# Substitutions in an antibody against a DUF7574 protein

The starting design is an antibody Fv set against a DUF7574 domain-containing protein from Actinomycetes. Nothing here has been made or tested: structures and binding effects alike are predictions.

Target: MRANIYFSPEKSGLSIVGELDFSDGNYCFNYTVVWQNNTTHRLYMADDAGCSCPSPFEDTAIGDLTEITTPQVLITHLNKRFAAASNPSCDLGDIGALIQKARDIGNFTIDRAA

Starting design: VH: EVQLVESGGGLVQPKGSLKLSCAASGFTFSAYVMNWVRQAPGKGLEWVARISNKRNNYVTYYADSVKDRFTISRDDSQSMLYLQMNNLKTEDTAMYYCVRGSSAYWGQGTSVTVSS VL: DIQMTQSPASLSASVGETVTITCRASGNIFGFLAWFQQKQGKSPQLLVYNANKLQDGVPSRFSGSGSGTQYSLKINSLQPEDFGSYYCQHLFSYISTFGGGTKLEIK

Co-folded model of the target and the binder:
């Protein structure tokens, strides 16, 4: 019923900033995706992994996303994921580029009104 | 087991051309970013070019020293990486290495000598 | 583009000594730095990634540290097999650069 935030992010007021696959690129996936809210420009992330099962982020609601409140939040998360993966198909250049883009476009200001 | 085997090096005259190949095995080639790195005799390592994976539409990047003269390409169906080198200069003389992604896997290299 | 300045260019040491090699980046690379060892006539081998993570199979006498623009590789209790050349590389963007290298020679 609810639109999938990965395949149709615009229906939830989101845009995908970038995505990384920590799997080895076979039939399985192990994604981290970064979204931007189209109104506030704040950044959010979530991970999802699977094989042969439901589509990526099928069960992920907006409330499940983690806000990237500072660039360091994203840096720490991605470095941890890369170190934990045994043979990740994404590389550190992809990770660095996503971090640079997030730093360039993200709104990291603290907002008193929700 | 990840393996990268370069070939196609040799002796070539200035302003000549040469195409290097890298045969990859032991991994899903189309999923990985690939690089060329070179090392002139007695010198340090120099990154040359990068080509992204299928998912990222094979976007390419080049070092300024080779831009507009070198072309990186790949054939995922054959698990092959290529470097087309045109208008070669003596400073292009080096060992050329095929490198997967974040530089954990290197080939043995193929030697290119540009000399008149 | 971010440039890497590596020092020293050469270093002489004895077996059992501890040495430190440094790299400075011209801009913040947020820990996206790798260290390589290259023995004469061989391909480079990854030692450290993400500034301080040891690659599998690398002896624990190797350690990396640093943040921002300043990074170091430390080799405790040098062994005969540790002599060779060392390079740092930043991996923070699609365009990458190496440090100039450090030749570690037996004293």
């Amino acid at each position: 019923m609810r639109a999938n935030i990965y395949f149709s992010p615009e229906k939830s007021g989101l845009s995908i900033v970038g995505e990384l696959d920590f799997s080895d690129g076979n039939y399985c996936f192990n994604y981290t995706v970064v979204w931007q809210n189209n109104t506030t420009h704040r950044l959010y992330m979530a991970d999802d992994a699977g094989c042969s099962c439901p589509s990526p982020f099928e069960d992920t609601a907006i409330g499940d996303l983690t806000e990237i409140t500072t660039p360091q939040v994203l840096i720490t998360h991605l470095n941890k994921r890369f170190a934990a993966a045994s043979n990740p198909s994404c590389d550190l250049g992809d990770i660095g580029a996503l971090i640079q883009k997030a730093r360039d476009i993200g709104n990291f200001t603290i907002d008193r009104a929700a | 087991e990840v393996q990268l085997v370069e070939s196609g090096g040799g002796l070539v005259q200035p302003k000549g051309s040469l195409k290097l190949s890298c045969a990859a095995s032991g991994f899903t080639f189309s999923a990985y970013v690939m690089n060329w790195v070179r090392q002139a005799p007695g010198k340090g390592l120099e990154w040359v070019a990068r080509i992204s994976n299928k998912r990222n539409n094979y976007v390419t990047y080049y070092a300024d020293s080779v831009k507009d003269r070198f072309t990186i390409s790949r054939d995922d169906s054959q698990s092959m990486l290529y470097l087309q080198m045109n208008n070669l200069k003596t400073e292009d003389t080096a060992m050329y290495y095929c490198v997967r992604g974040s530089s954990a896997y290197w080939g043995q290299g193929t030697s290119v000598t540009v000399s008149s | 583009d971010i440039q890497m300045t590596q020092s020293p260019a050469s270093l002489s040491a004895s077996v059992g000594e501890t040495v430190t090699i440094t790299c400075r980046a011209s801009g913040n690379i947020f820990g996206f730095l790798a260290w390589f060892q290259q023995k004469q006539g061989k391909s480079p081998q990854l030692l450290v990634y993400n500034a301080n993570k040891l690659q599998d199979g690398v002896p624990s006498r190797f350690s990396g540290s640093g943040s921002g623009t300043q990074y170091s590789l430390k080799i405790n209790s040098l062994q005969p097999e540790d002599f060779g050349s060392y390079y740092c590389q930043h991996l923070f963007s699609y365009i990458s650069t190496f440090g100039g290298g450090t030749k570690l020679e037996i004293k």

Numbering is sequential along each chain. Antibody residues are marked heavy or light; all others belong to the target.

The light chain lays mostly aromatic side chains across the target's helices, from Ile75 to Arg103. The heavy chain is more polar: heavy Arg50 forms salt bridges with target Asp91 and Asp94, while heavy Arg55 pairs with Glu19 and hydrogen-bonds to Tyr6 and Tyr31.

Each candidate is built from and compared with the reference, the best design so far.

## 1. What do heavy Thr28Ile and light Lys53Arg do?

Heavy Thr28, in CDR-H1, grazes the target's Asp24–Asn26 loop. Light Lys53, in CDR-L2, has no lasting contact.

The pair is predicted to boost binding and becomes the reference. Heavy Ile28 packs against Gly25 and Asn26, and light Arg53 reaches Ala83, although light Phe92 loses a backbone hydrogen bond to Gln100. The added packing may explain the gain, but neither substitution can be credited alone.

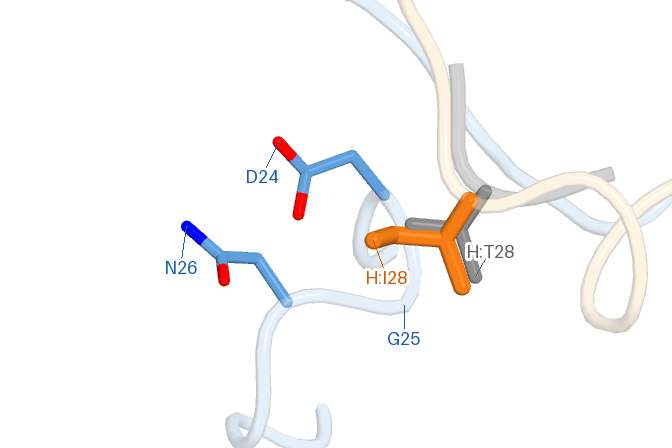
Heavy Thr28Ile beside target Asp24, Gly25 and Asn26, with the old side chain gray, the new one orange and target residues blue. In every panel, a dashed line is a polar contact in that particular model; the text follows the consensus of the predictions, so the two can differ.

## 2. How do heavy Asn56His and light Phe30Leu fare?

Heavy Asn56, in CDR-H2, brushes target Asp94. Light Phe30, in CDR-L1, rests on Ile75 and Arg103.

This candidate is expected to reduce affinity sharply and is dropped. Heavy His56 only skims Glu19. Light Leu30 keeps both partners, but light Phe92 loses Ile99. A smaller side chain may loosen the aromatic cluster, though these modest shifts hardly explain so large a loss.

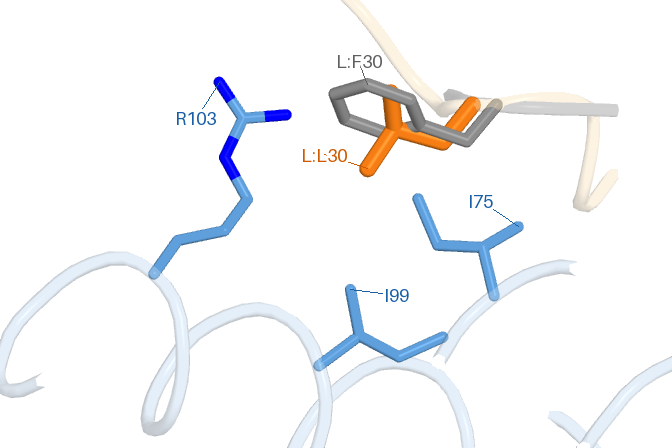
Light Phe30Leu with target Ile75, Ile99 and Arg103.

## 3. What follows from heavy Tyr32Lys and light Phe32Ile?

Heavy Tyr32 hydrogen-bonds to the side chain and backbone of target Asn87 and packs against Pro88 and Ser89. Light Phe32 touches Asn79, Leu92, Ile95 and Ile99.

Together they are predicted to diminish binding greatly, so the reference stays. The antibody can no longer be placed reliably on the target, plausibly because two well-connected rings disappear at once.

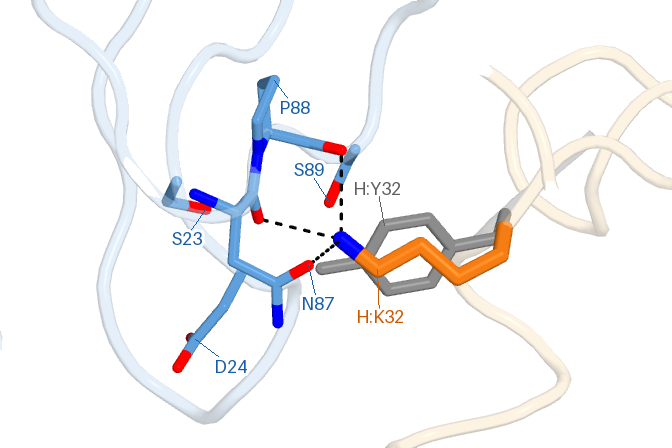
Heavy Tyr32Lys with target Ser23, Asp24, Asn87, Pro88 and Ser89.

## 4. What about heavy Ser102Glu with light Phe30Tyr?

Heavy Ser102, in CDR-H3, touches target Leu92 and hydrogen-bonds to its backbone. Light Phe30 lies against Ile75 and Arg103.

Expected affinity falls steeply, and the candidate is discarded. No dependable binding arrangement emerges. The glutamate may be repelled by target Asp91 and Asp94, or the tyrosine hydroxyl may fit poorly near Ile75.

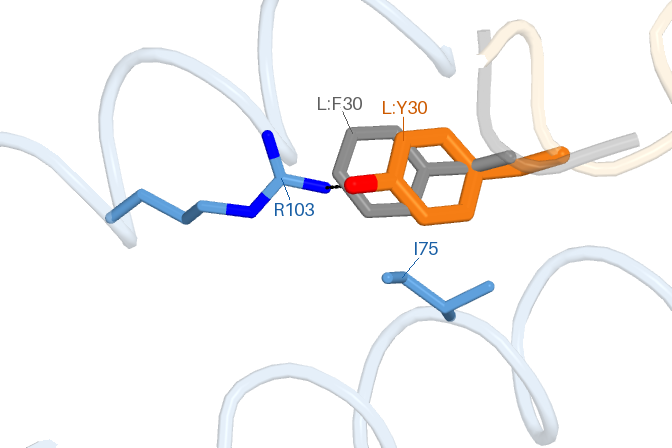
Light Phe30Tyr with target Ile75 and Arg103.

## 5. What does heavy Ala104Lys do?

Heavy Ala104, in CDR-H3, makes no regular contact with the target.

The substitution is expected to enhance affinity and joins the reference. The lysine makes no lasting contact either, so direct interactions cannot explain the gain. Longer-range attraction to the acidic target or an effect on loop shape is possible.

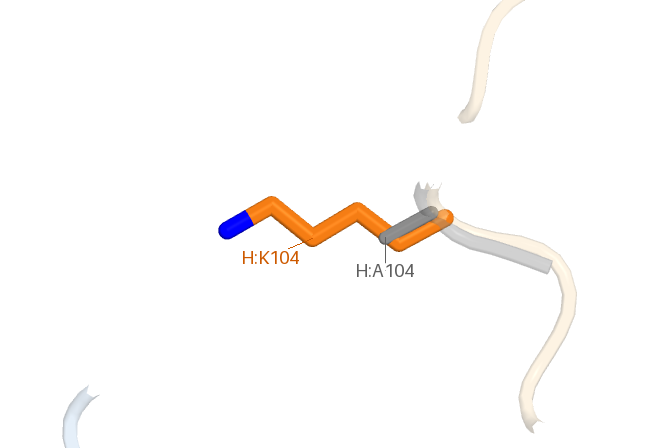
Heavy Ala104Lys, with no target residue close enough to draw.

## 6. How do heavy Val33Ala and light Tyr94His compare?

Heavy Val33 packs against target Asp91. Light Tyr94, in CDR-L3, covers Gly93 and Ala97.

This combination is predicted to boost binding, making it the new reference. Heavy Ala33 only grazes Asp91, while light His94 keeps both contacts and hydrogen-bonds to Asp94. Light Phe32 gains Gly96 and light Asn50 gains Leu92, though light Tyr49 loses Ala83. Smaller side chains may let the helix settle closer.

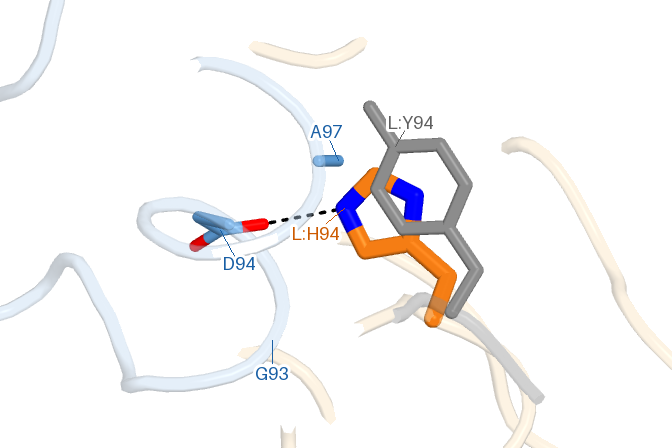
Light Tyr94His with target Gly93, Asp94 and Ala97.

## 7. What happens with light Phe92Leu?

Light Phe92, in CDR-L3, spans target Gly96, Ile99 and Gln100.

Leucine is expected to reduce affinity and is not kept. A backbone hydrogen bond to Ala97 replaces all three packing contacts; light Phe32 gains Ile75, and light Asn50 loses Leu92. A flat ring probably covers the helix surface at Gly96 better than a branched chain.

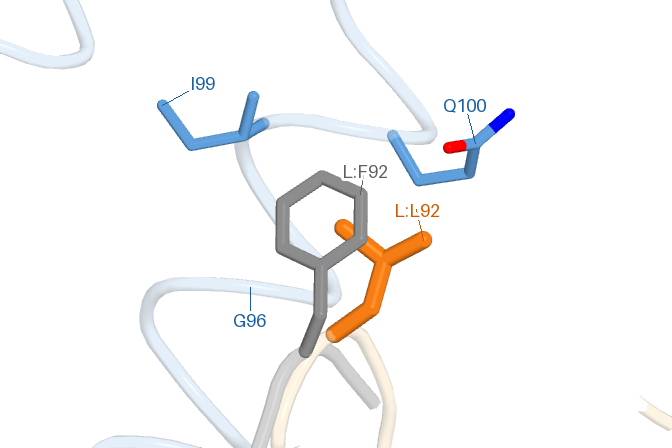
Light Phe92Leu with target Gly96, Ile99 and Gln100.

## 8. And light Phe32Ile together with light Phe92Leu?

Both rings touch target Gly96 and Ile99. Light Phe32 also meets Asn79, Leu92 and Ile95, and light Phe92 meets Gln100.

The pair is predicted to diminish binding, leaving the reference in place. Light Ile32 retains only Gly96 and Ile99; light Leu92 touches Gly96 and bonds to Ala97 through its backbone. Lost helix coverage is the likely cause, though light Phe92Leu already hurts alone. Since light Ile32 still allows a modelled complex, heavy Tyr32Lys probably contributed to candidate 3's collapse.

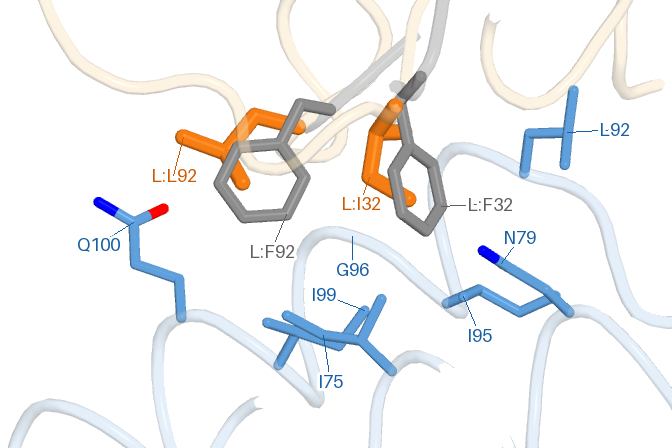
Light Phe32Ile and Phe92Leu with target Ile75, Asn79, Leu92, Ile95, Gly96, Ile99 and Gln100.

## 9. What comes of heavy Ser102Trp and light Asn50Val?

Heavy Ser102 and light Asn50 both touch target Leu92, the serine also bonding to its backbone.

Predicted binding is about unchanged, and the reference holds. Heavy Trp102 shifts to Asp91, with packing and a backbone hydrogen bond, while light Val50 keeps Leu92. Heavy Tyr32 loses one bond to Asn87, and light His94 loses Gly93. Gains and losses may cancel; bulk alone seems an unlikely explanation for candidate 4.

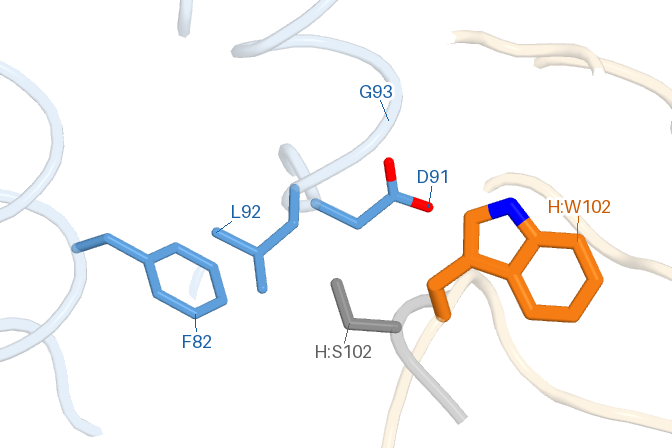
Heavy Ser102Trp with target Phe82, Asp91, Leu92 and Gly93.

## 10. What is the effect of heavy Tyr32Asn?

Heavy Tyr32 engages the target's Asn87–Ser89 loop through its ring and two hydrogen bonds.

The substitution is expected to reduce affinity severely and is rejected. Asparagine merely brushes Pro88. Heavy Arg100 also loses Asn87, light Tyr49 loses Phe82 and light Arg53 loses Ala83. The tyrosine seems to anchor this whole region, with a reach that asparagine lacks.

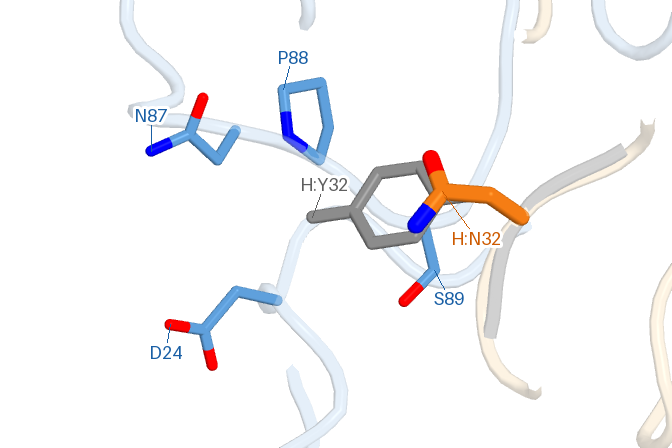
Heavy Tyr32Asn with target Asp24, Asn87, Pro88 and Ser89.

## 11. Where do heavy Ala31Phe and light Asn50Ile lead?

Heavy Ala31, in CDR-H1, skims target Asp24, Gly25 and Ser89. Light Asn50 rests on Leu92.

Expected affinity stays about level, so neither is adopted. Heavy Phe31 packs against all three residues plus Asn26, and light Ile50 adds Asn79, but heavy Ile28 loses Gly25. Extra hydrophobic contact with these largely polar surfaces may be worth little.

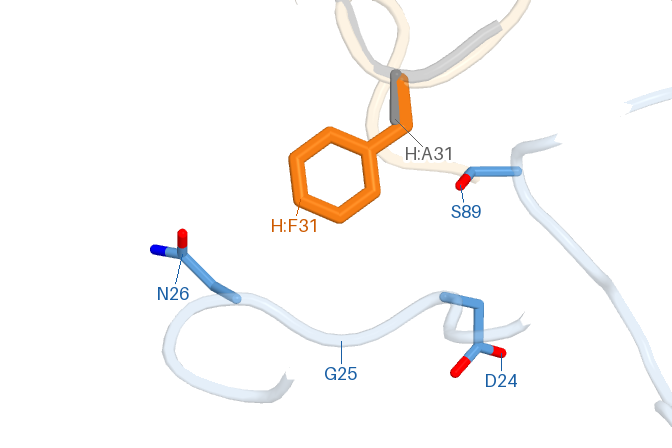
Heavy Ala31Phe with target Asp24, Gly25, Asn26 and Ser89.

## 12. How does light Arg53Thr fare?

Light Arg53 leans on target Ala83.

Little change in binding is predicted, and arginine stays. Threonine makes no persistent contact; light Tyr49 gains Leu92, while light Phe32 loses Asn79 and light His94 loses Gly93. The Ala83 contact appears dispensable.

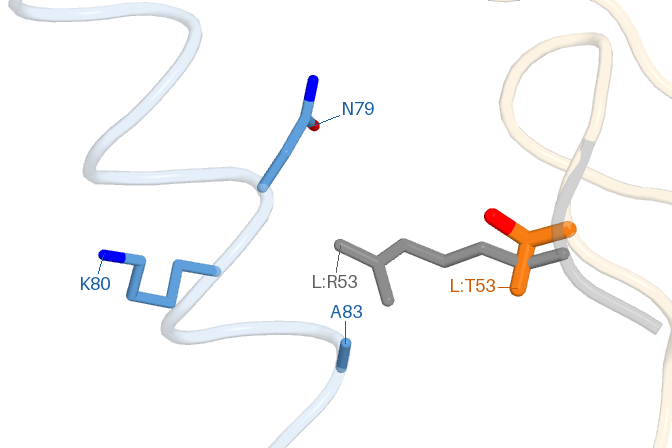
Light Arg53Thr with target Asn79, Lys80 and Ala83.

## 13. What do heavy Lys104Ala and light His94Tyr do?

Both restore starting residues. Heavy Lys104 has no stable target contact; light His94 touches target Gly93, Asp94 and Ala97, hydrogen-bonding to Asp94.

The reversal is predicted to diminish binding and is set aside. Heavy Ala104 stays clear of the target, and light Tyr94 matches histidine's contacts, hydrogen bond included, so contacts offer no explanation. Losing the lysine is a plausible cause, given candidate 5.

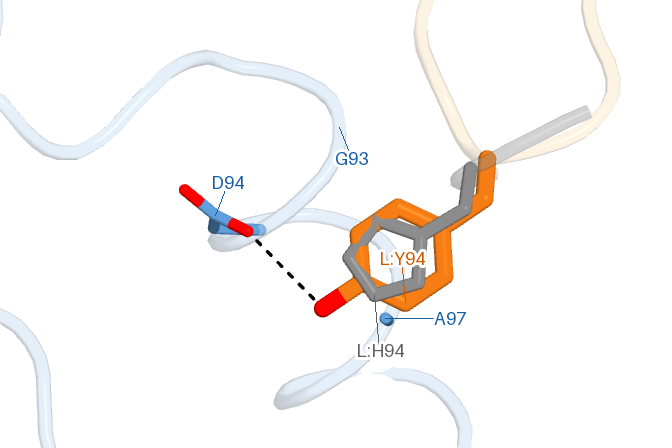
Light His94Tyr with target Gly93, Asp94 and Ala97.

## 14. What about light Leu91Trp with light Ser93Tyr?

In CDR-L3, light Leu91 packs against target Leu92, and light Ser93 grazes Gly93.

These are expected to reduce affinity greatly, and the reference stands. Light Trp91 keeps Leu92, while light Tyr93 touches Gln100 and hydrogen-bonds to Arg103. However, light Phe32 trades Gly96 for Ile75, light Asn50 loses Leu92 and light Phe92 loses Ile99. The added bulk may push neighbors out of place.

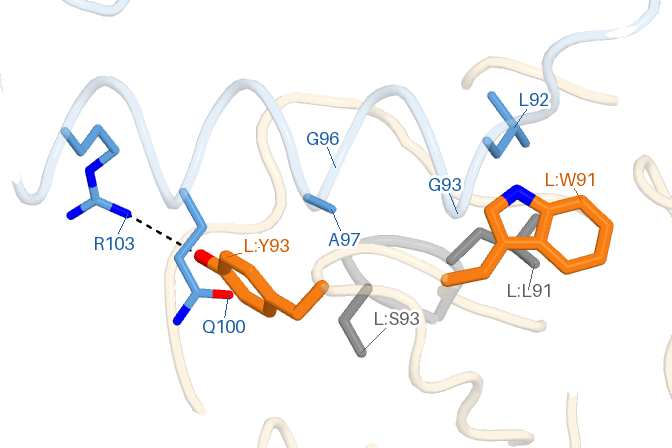
Light Ser93Tyr and Leu91Trp with target Leu92, Gly93, Gly96, Ala97, Gln100 and Arg103.

## 15. What follows from heavy Ala31His and light Arg53Met?

Heavy Ala31 lightly touches target Asp24, Gly25 and Ser89; light Arg53 meets Ala83.

This candidate is predicted to diminish binding and is not retained. Heavy His31 bonds to the Asp24 backbone and packs on Gly25, which heavy Ile28 loses. Light Met53 leaves Ala83. Candidates 11 and 12 tolerate those same losses, so the cause remains unclear.

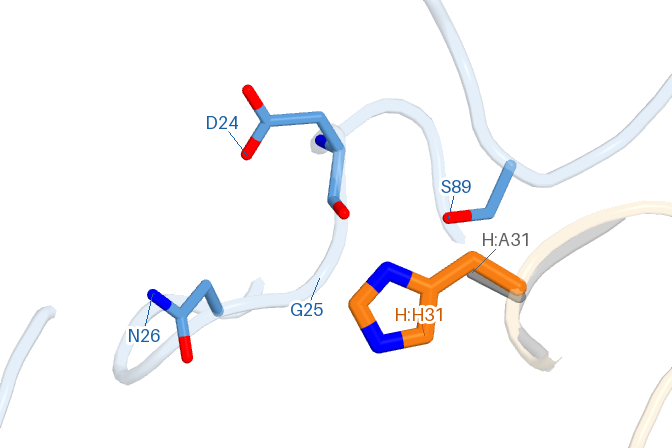
Heavy Ala31His with target Asp24, Gly25, Asn26 and Ser89.

## The best design and what the target wants

Candidate 6 is best overall, carrying heavy Thr28Ile, Val33Ala and Ala104Lys with light Lys53Arg and Tyr94His. Its interface is modelled with confidence, and it is expected to enhance affinity greatly over the start.

Final design: VH: EVQLVESGGGLVQPKGSLKLSCAASGFIFSAYAMNWVRQAPGKGLEWVARISNKRNNYVTYYADSVKDRFTISRDDSQSMLYLQMNNLKTEDTAMYYCVRGSSKYWGQGTSVTVSS VL: DIQMTQSPASLSASVGETVTITCRASGNIFGFLAWFQQKQGKSPQLLVYNANRLQDGVPSRFSGSGSGTQYSLKINSLQPEDFGSYYCQHLFSHISTFGGGTKLEIK

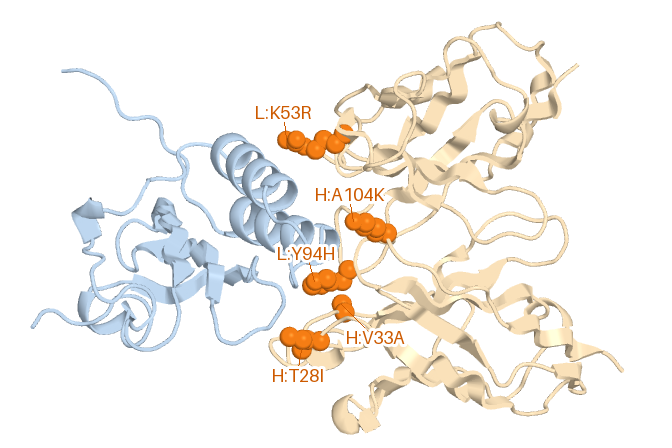
The whole final complex, with the target pale blue, the antibody pale orange and side chains that differ from the start as orange spheres.

The predictions favor tyrosine at heavy 32 for the target's Asn87 loop, phenylalanine at light 92 for the helix around Gly96, and lysine over alanine at heavy 104. Evidence from paired substitutions also supports phenylalanine at light 30 and 32, isoleucine at heavy 28, and heavy Ala33 with light His94. Heavy Arg50, Arg55 and Arg100 supply salt bridges and hydrogen bonds but are never varied. Heavy 31 and light 50 and 53 accept some alternatives without predicted gain.

The predictions argue against stripping the interface of its aromatic rings and, less certainly, against an acid at heavy 102 or large rings at both light 91 and 93.